# Side-chain choices in a minibinder for an HTH cro/C1-type protein

The target is an HTH cro/C1-type domain-containing protein.

Target sequence: MISMNLKKLRYRNKYTQEEVADKIGVSRQAVAKWENGTTVPDINNCLSLSELYQVSLDDLVNYSDDREGIDIQPKGKHVFGLVKVGERGQIVIPKGARDIFKIYSGDKLLVLGDEAHGIALMKYDKLMNFAEAIYKAEECDE

Starting binder sequence: SPSDDELVVLAFPMHPKKKGKPPFTITVLVILNKNNYKSESELIDAGYDLAKSYVGDGDDTEATIAAMKRVSDMVRRNQ

A model of the two together, with the target as the first chain:
């Protein structure tokens, strides 16, 4: 069914329903109805979806080459499984995460902690460049 | 403390916005102890909330600015 294919392709491309709706010019409700099988997208919407998901119309309709069980999560979020902490406090970022988010040897990661919840890691240089752009914009706007 | 072998890595592509600036995407990897959560849905929601608290997400310009100022200050104190 196209509804299951649309949901799988959205997850594979890491989009939320709102992001898909915005990118192809429809309401999030329309995307939700397509994915639960309530309505079927028209041919123009199928063309937009095929372009967005980078598949042919045939694949959009007949997408059955599902990589078993991999990374289908609600709202485009990813769980990469368990990690073990080594004797010196080290972890290995799972290869799937490194590939998807372009984390390479030598990259600097900022490590932030919330004692109630856990640890967050993000690319240091990318965050600091964004933060600096925000500070500059505040000075100009005020 | 709970067993360290219950740690789960999650990833959240966050899209913080500031009014008048182009969209920005930053991926936050989050490490949580799954033993603190009753379901995978609750775990994922908690991870998203943690990522959002540091970098924001969406059109909340004031929250995005506040988050980035806090993170910038934290980084400077720990260098």
């Amino acid at each position: 069914m196209i509804s299951m294919n649309l949901k799988k392709l959205r997850y594979r491309n890491k989009y939320t329903q709102e992001e898909v709706a915005d990118k192809i010019g429809v309401s999030r409700q329309a995307v939700a109805k397509w994915e639960n099988g309530t309505t079927v997208p028209d041919i123009n919407n199928c063309l937009s979806l095929s372009e967005l998901y980078q598949v042919s119309l045939d694949d959009l309709v007949n997408y059955s080459d599902d990589r078993e069980g991999i990374d289908i999560q609600p709202k485009g979020k990813h769980v990469f499984g368990l990690v073990k902490v080594g004797e010196r406090g080290q972890i290995v970022i799972p290869k799937g995460a490194r590939d998807i988010f372009k984390i390479y040897s030598g990259d600097k990661l900022l490590v932030l902690g919330d004692e109630a919840h856990g640890i967050a890691l993000m690319k240091y240089d990318k965050l600091m460049n964004f933060a600096e752009a925000i500070y500059k914009a505040e000075e100009c706007d005020e | 403390s709970p067993s360290d072998d219950e740690l789960v890595v999650l990833a959240f592509p966050m899209h913080p916005k500031k009014k008048g600036k182009p969209p920005f995407t930053i991926t936050v990897l989050v490490i949580l102890n799954k033993n603190n959560y009753k379901s995978e849905s609750e775990l994922i929601d908690a991870g998203y909330d943690l990522a959002k608290s540091y970098v924001g997400d969406g059109d909340d310009t004031e929250a995005t600015i506040a988050a980035m100022k806090r993170v910038s200050d934290m980084v400077r104190r720990n260098q």

All structures and binding outcomes here are computer predictions, not measurements.

## The binder's loop and second helix

What happens to binding of the target when the binder carries K21L? Binding probably improves greatly. In the binder's loop, K21 only grazes target A133 and A137, whereas L21 settles against F130, A133 and I134 on a target helix. That nonpolar surface likely suits leucine better than a charged lysine. This variant becomes the reference, the best design so far and the base for further substitutions.

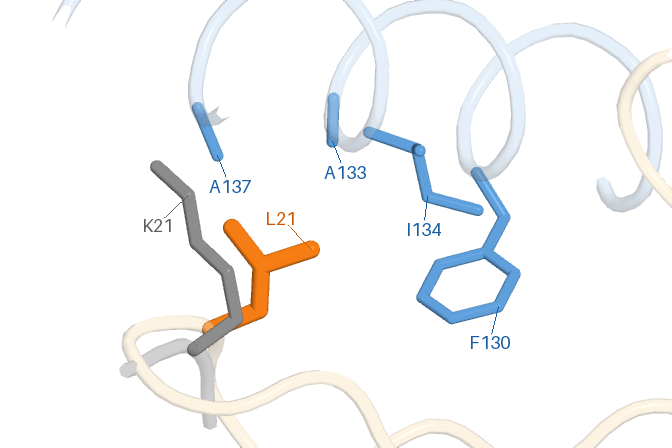
K21L beside target F130, A133, I134 and A137, with the old side chain gray, the new one orange and target residues blue. Dashes in these pictures mark polar contacts in a single prediction; the description keeps to bonds found in a majority of the models.

Does S72M give the target a stronger partner than the reference? No, the prediction is an equivalent one. On the binder's second helix, S72 touches target M128, and methionine extends that reach to A131 and Y135. Meanwhile, binder L21, V75 and R76 each give up some contact, which may offset the gain. The reference keeps serine.

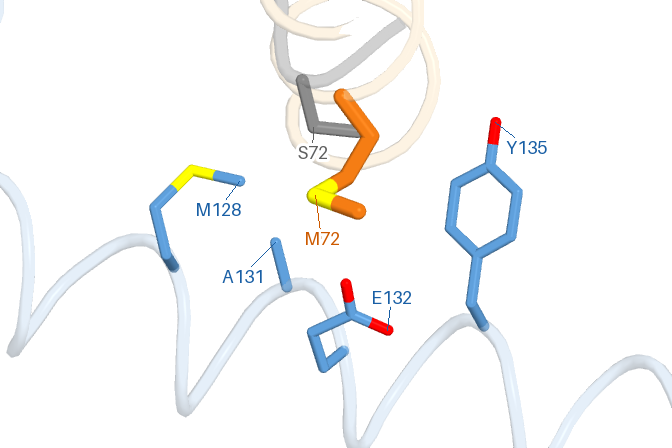
S72M near target M128, A131, E132 and Y135.

## The binder's strands and first helix

Would the T27I variant bind the target less well than the reference? Yes, it is predicted to bind less well, and it is set aside. Either residue, on the binder's second strand, touches target F101. The loss may lie elsewhere: the backbone of binder T25 no longer hydrogen-bonds to target K126, and binder L21 parts from target F130.

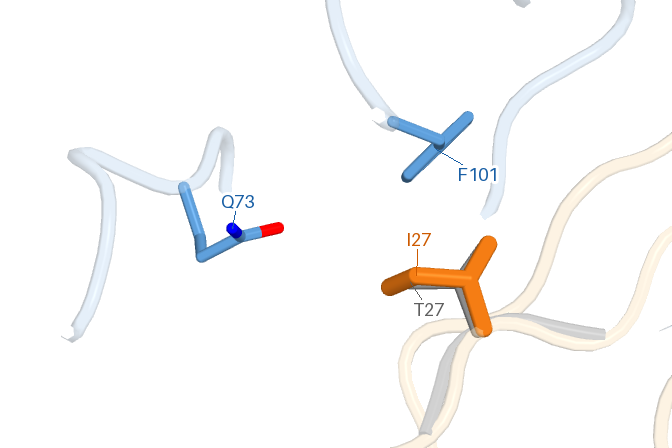
T27I with target Q73 and F101.

What happens when the binder carries V28M, Y37Q and I44K together? Binding probably deteriorates sharply, so none is kept. M28 meets target M122 as valine did, while Q37 loses the tyrosine's faint contact with target H117. On the binder's first helix, I44 lies against target K77 and V79, but K44 retains only V79. Placing a positive charge near target K77 could be unfavorable, though the blame cannot be assigned to any one substitution.

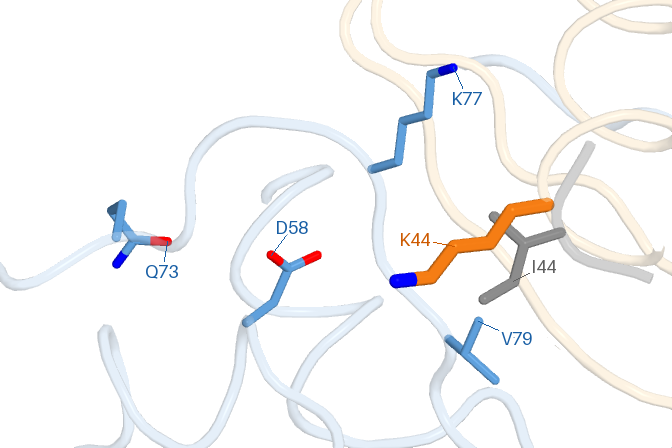
I44K with target D58, Q73, K77 and V79.

Does A11G make the binder a stronger partner than the reference? Yes, it is predicted to be stronger, and it becomes the new reference. G11, on the first strand, keeps the backbone hydrogen bond to target H78 but loses alanine's contacts with target F80 and F101. Binder L29 now reaches F101. Removing a methyl group may let the neighboring side chains fit together better, even though glycine usually suits strands poorly.

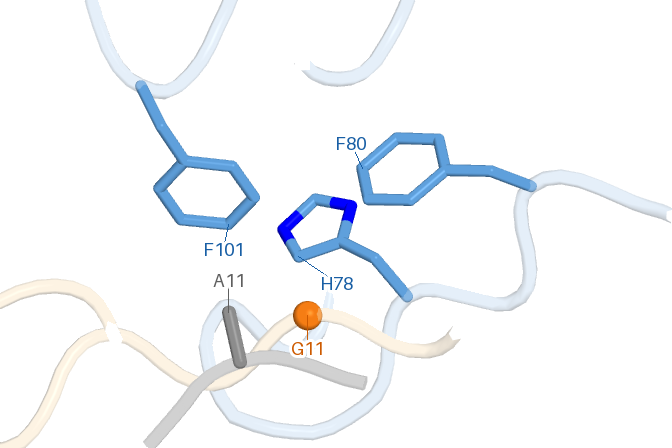
A11G beside target H78, F80 and F101.

Would a variant with V9L and T27D bind less well than the reference? No, it is expected to bind better, and both substitutions are carried forward. L9 preserves the backbone hydrogen bonds to target F80 and G81 and still lies against F80 and P94, though no longer V83. D27 touches target F101 as threonine did, and binder I26 shifts from target K126 to F130. These contacts do not clearly explain the gain, and neither substitution can be credited alone.

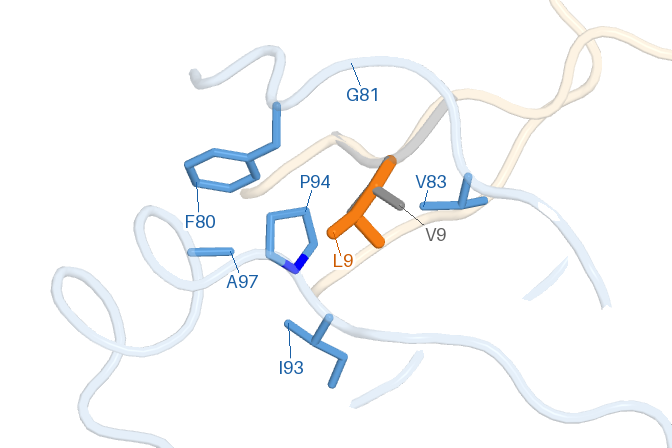
V9L among target F80, G81, V83 and P94.

## The second strand, loop and helices

How does binding respond to L32M with K69R? It probably stays level, so the reference stands. M32, on the second strand, rests against target H117, which leucine only skims. R69, on the second helix, maintains lysine's salt bridge to target E138 but loses contact with Y135. The gains and losses may cancel, or may each matter little.

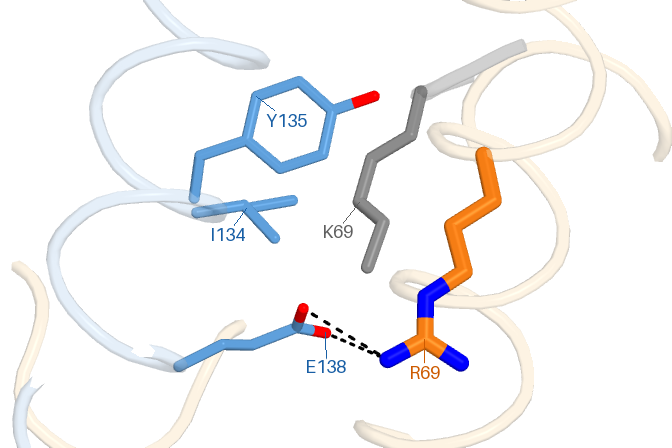
K69R near target I134, Y135 and E138.

Does L29I give the target a stronger partner than the reference? No, it is modelled as an equivalent one, and leucine stays. Binder L29 sits among target F80, I93, F101 and L121. Isoleucine loses F80 and I93 but keeps the others, along with the backbone hydrogen bond to L121. This hydrophobic cluster seems to accept a differently branched nonpolar side chain.

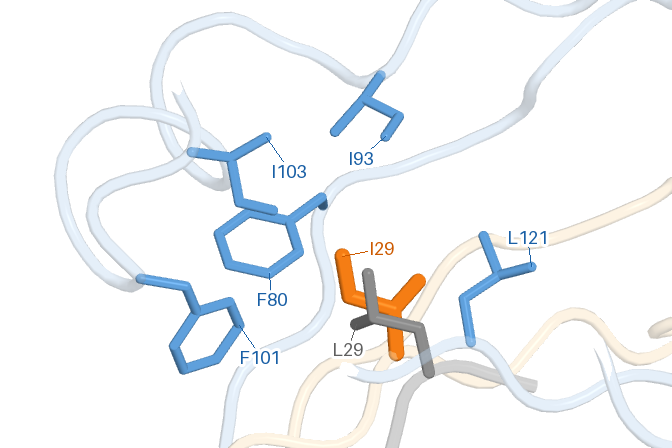
L29I among target F80, I93, F101, I103 and L121.

Would the P16I variant bind less well than the reference? No, predicted binding is about the same, and proline is retained. Both residues meet target F130 from the binder's loop, although binder I26 loses its own contact with F130 in the variant. Proline's rigid ring appears to offer no special advantage over another nonpolar side chain here.

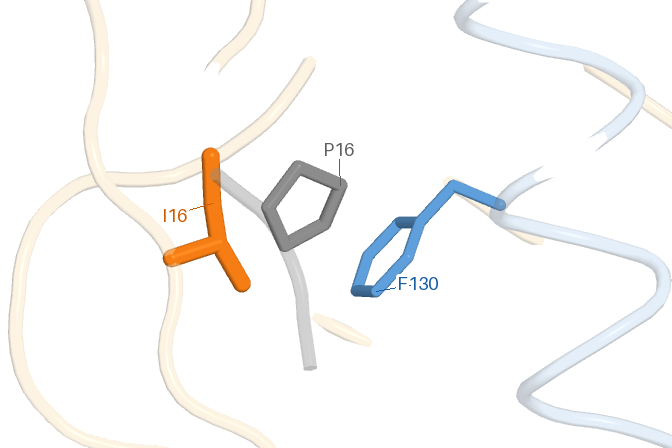
P16I beside target F130.

What happens when the binder carries L29R and D73M? Binding probably deteriorates severely, and the pair is dropped. R29 keeps the backbone bond to target L121 but leaves F80 and I93, while picking up I103. M73, on the second helix, loses aspartate's hydrogen bond to target Y135. Burying a charge in the hydrophobic cluster is a plausible cause, but this variant does not separate the two changes.

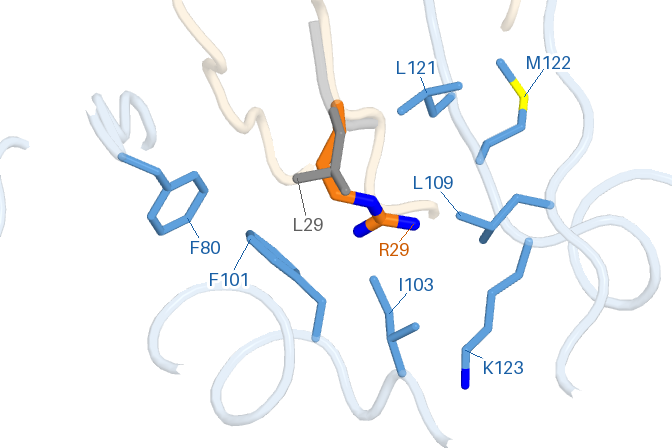
L29R among target F80, F101, I103 and L121.

Is the L21I variant a stronger partner than the reference? No, it is computed to be equivalent, so L21 remains. In the reference, this loop leucine touches target A133 and I134. Isoleucine adds F130 and A137, while binder V71 loses target L127. The wider reach brings no evident benefit, suggesting that nonpolar character matters more here than exact shape.

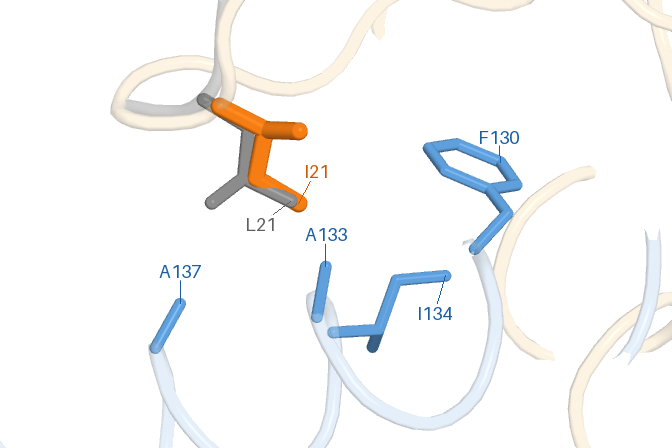
L21I beside target F130, A133, I134 and A137.

Would Y54F with K69R bind less well than the reference? No, about as well in the prediction, and neither is adopted. F54, on the first helix, still lies against target L112 and A120 but lacks the hydroxyl that bonds to the backbone of target G113. R69 here touches target Y135 without the salt bridge to E138. Neither polar interaction seems essential in this combination.

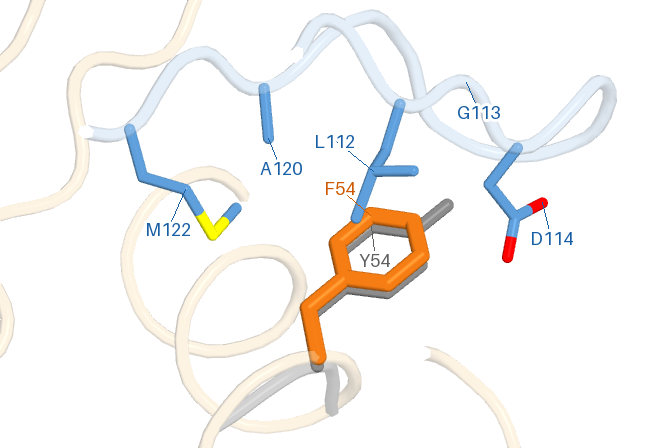
Y54F with target L112, G113 and A120.

What does L29D do to binding of the target? Binding probably deteriorates greatly, so the reference keeps leucine. D29 retains the backbone bond to target L121 and loses F80 and I93. Isoleucine loses those same contacts harmlessly, so the likelier cause is the cost of stripping water from a charged group in nonpolar surroundings. That reading also fits the variant containing L29R.

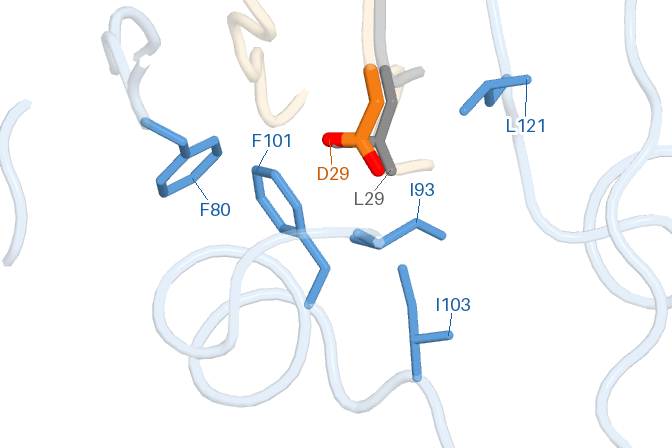
L29D among target F80, I93, F101, I103 and L121.

Do V75I and R76K give the target a stronger partner than the reference? No, the expected result is an equivalent one, and neither is kept. Near the end of the second helix, I75 holds on to target L110 but loses Y124, and K76 gives up arginine's contact with target M128. New contacts elsewhere, including binder M74 with target L112, may compensate.

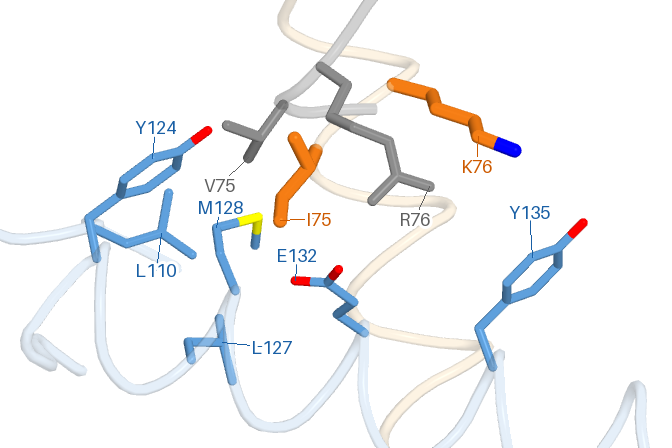
V75I and R76K near target L110, Y124 and M128.

Would a variant with N36K, A67N and K69R bind less well than the reference? No, it is predicted to bind about as well, leaving the reference unchanged. K36, in a binder loop, comes just within reach of target A116, and position 67 makes no lasting contact with either side chain. R69 keeps the salt bridge to target E138 while losing Y135. The interface changes little, which fits the outcome.

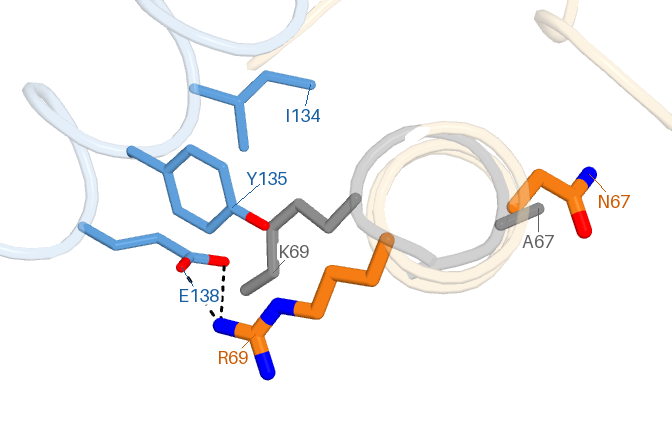
K69R and A67N with target I134, Y135 and E138.

## Along the target's strands and loops

What happens when the binder carries L7A and V30W? Binding probably deteriorates drastically, and both are discarded. In the reference, binder L7 forms a backbone hydrogen bond with target V83, and binder V30 lightly brushes target I119 and A120. The variant cannot be placed reliably on the target, so its contacts are unknown. A bulky tryptophan might disrupt the strands, or alanine might support them less well, but both ideas are conjecture.

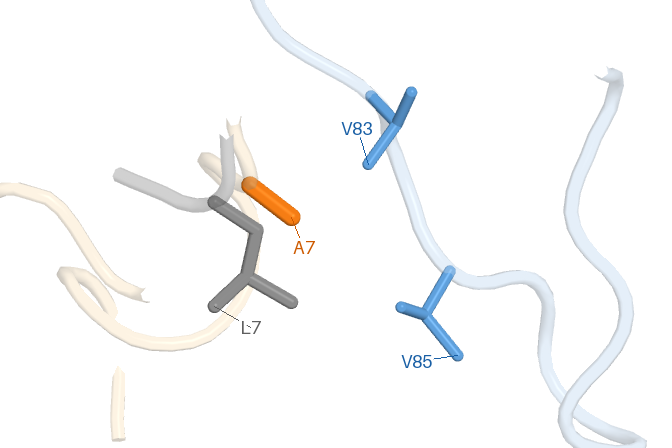
L7A near target V83 and V85, with the variant laid onto the earlier design's pose.

Do F24V, L50M and S72M together make a stronger partner than the reference? Yes, a stronger one is predicted, and all three enter the reference. V24, in the loop, keeps target F130 but releases K126. M50, on the first helix, trades target H117 for I119 while staying against G118. M72 lies against target M128, A131 and Y135, which serine scarcely reaches. S72M alone makes no clear difference on an earlier reference, so the gain may come from the other substitutions or from the combination.

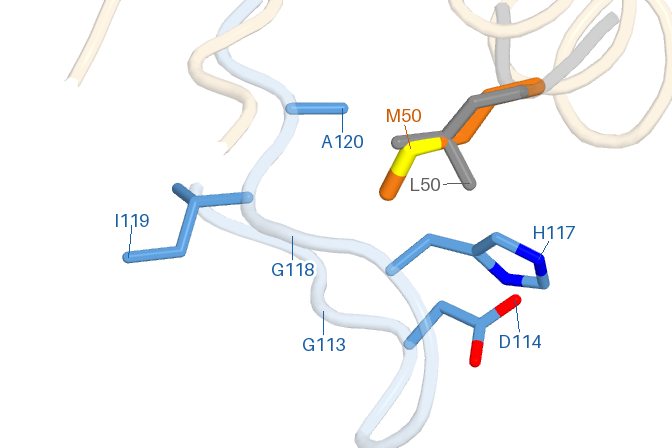
L50M beside target H117, G118, I119 and A120.

Would the N36K variant bind less well than the reference? No, its computed binding is about equal, and asparagine stays. N36 has no consistent contact with the target, and lysine only grazes target E115. Despite the opposite charges, the encounter is probably too marginal to matter.

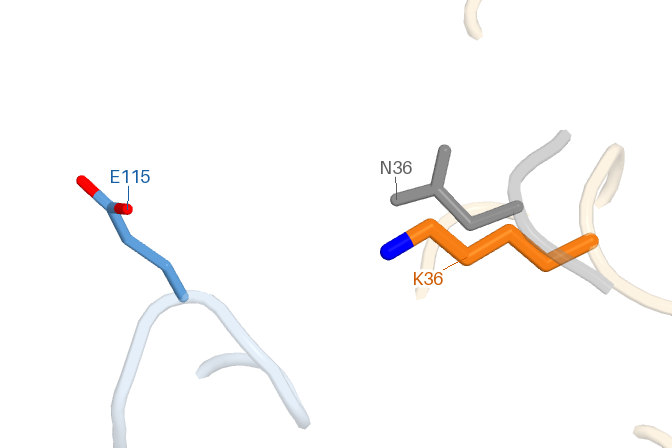
N36K near target E115.

## The whole interface

The best design overall carries V9L, A11G, K21L, F24V, T27D, L50M and S72M. It is predicted to bind far better than the starting binder, and its interface is modelled with confidence.

Its sequence: SPSDDELVLLGFPMHPKKKGLPPVTIDVLVILNKNNYKSESELIDAGYDMAKSYVGDGDDTEATIAAMKRVMDMVRRNQ

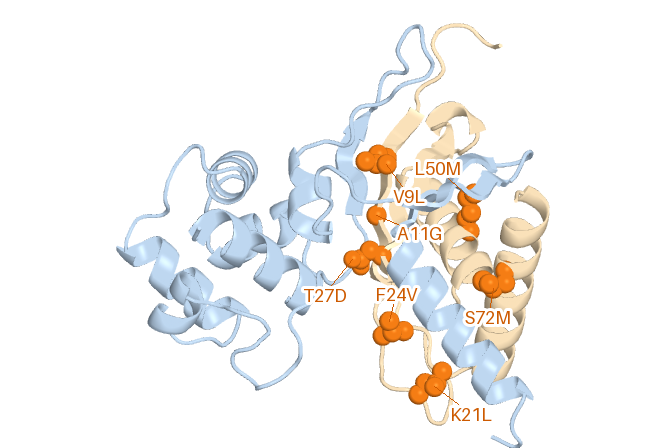
The final complex, with the target pale blue, the binder pale orange and the side chains that differ from the start as orange spheres.

The predictions favor a binder whose strands pair with the target through the backbone. Binder positions 7, 9 and 11 bond to target V83, G81, F80 and H78, and positions 29 and 31 bond to target L121 and I119. Position 29 does best with a nonpolar side chain, leucine or isoleucine, facing the cluster around target F101 and L121. Nearby, glycine is preferred to alanine at 11. Leucine at 9 and aspartate at 27 are supported only as a pair.

The target's helical surface around F130, A133 and I134 favors leucine or isoleucine over lysine at binder position 21. Binder P16, V24, M68 and M72 cover more of that helical region, although V24, M50 and M72 show a predicted benefit only together. Positions 16, 32, 36, 54, 67, 69, 75 and 76 tolerate the substitutions tried, and extra contacts alone do not guarantee a gain.

Above all, the predictions argue against a charge at binder position 29 and a lysine at 21. They also disfavor isoleucine at 27, V28M combined with Y37Q and I44K, and L7A combined with V30W.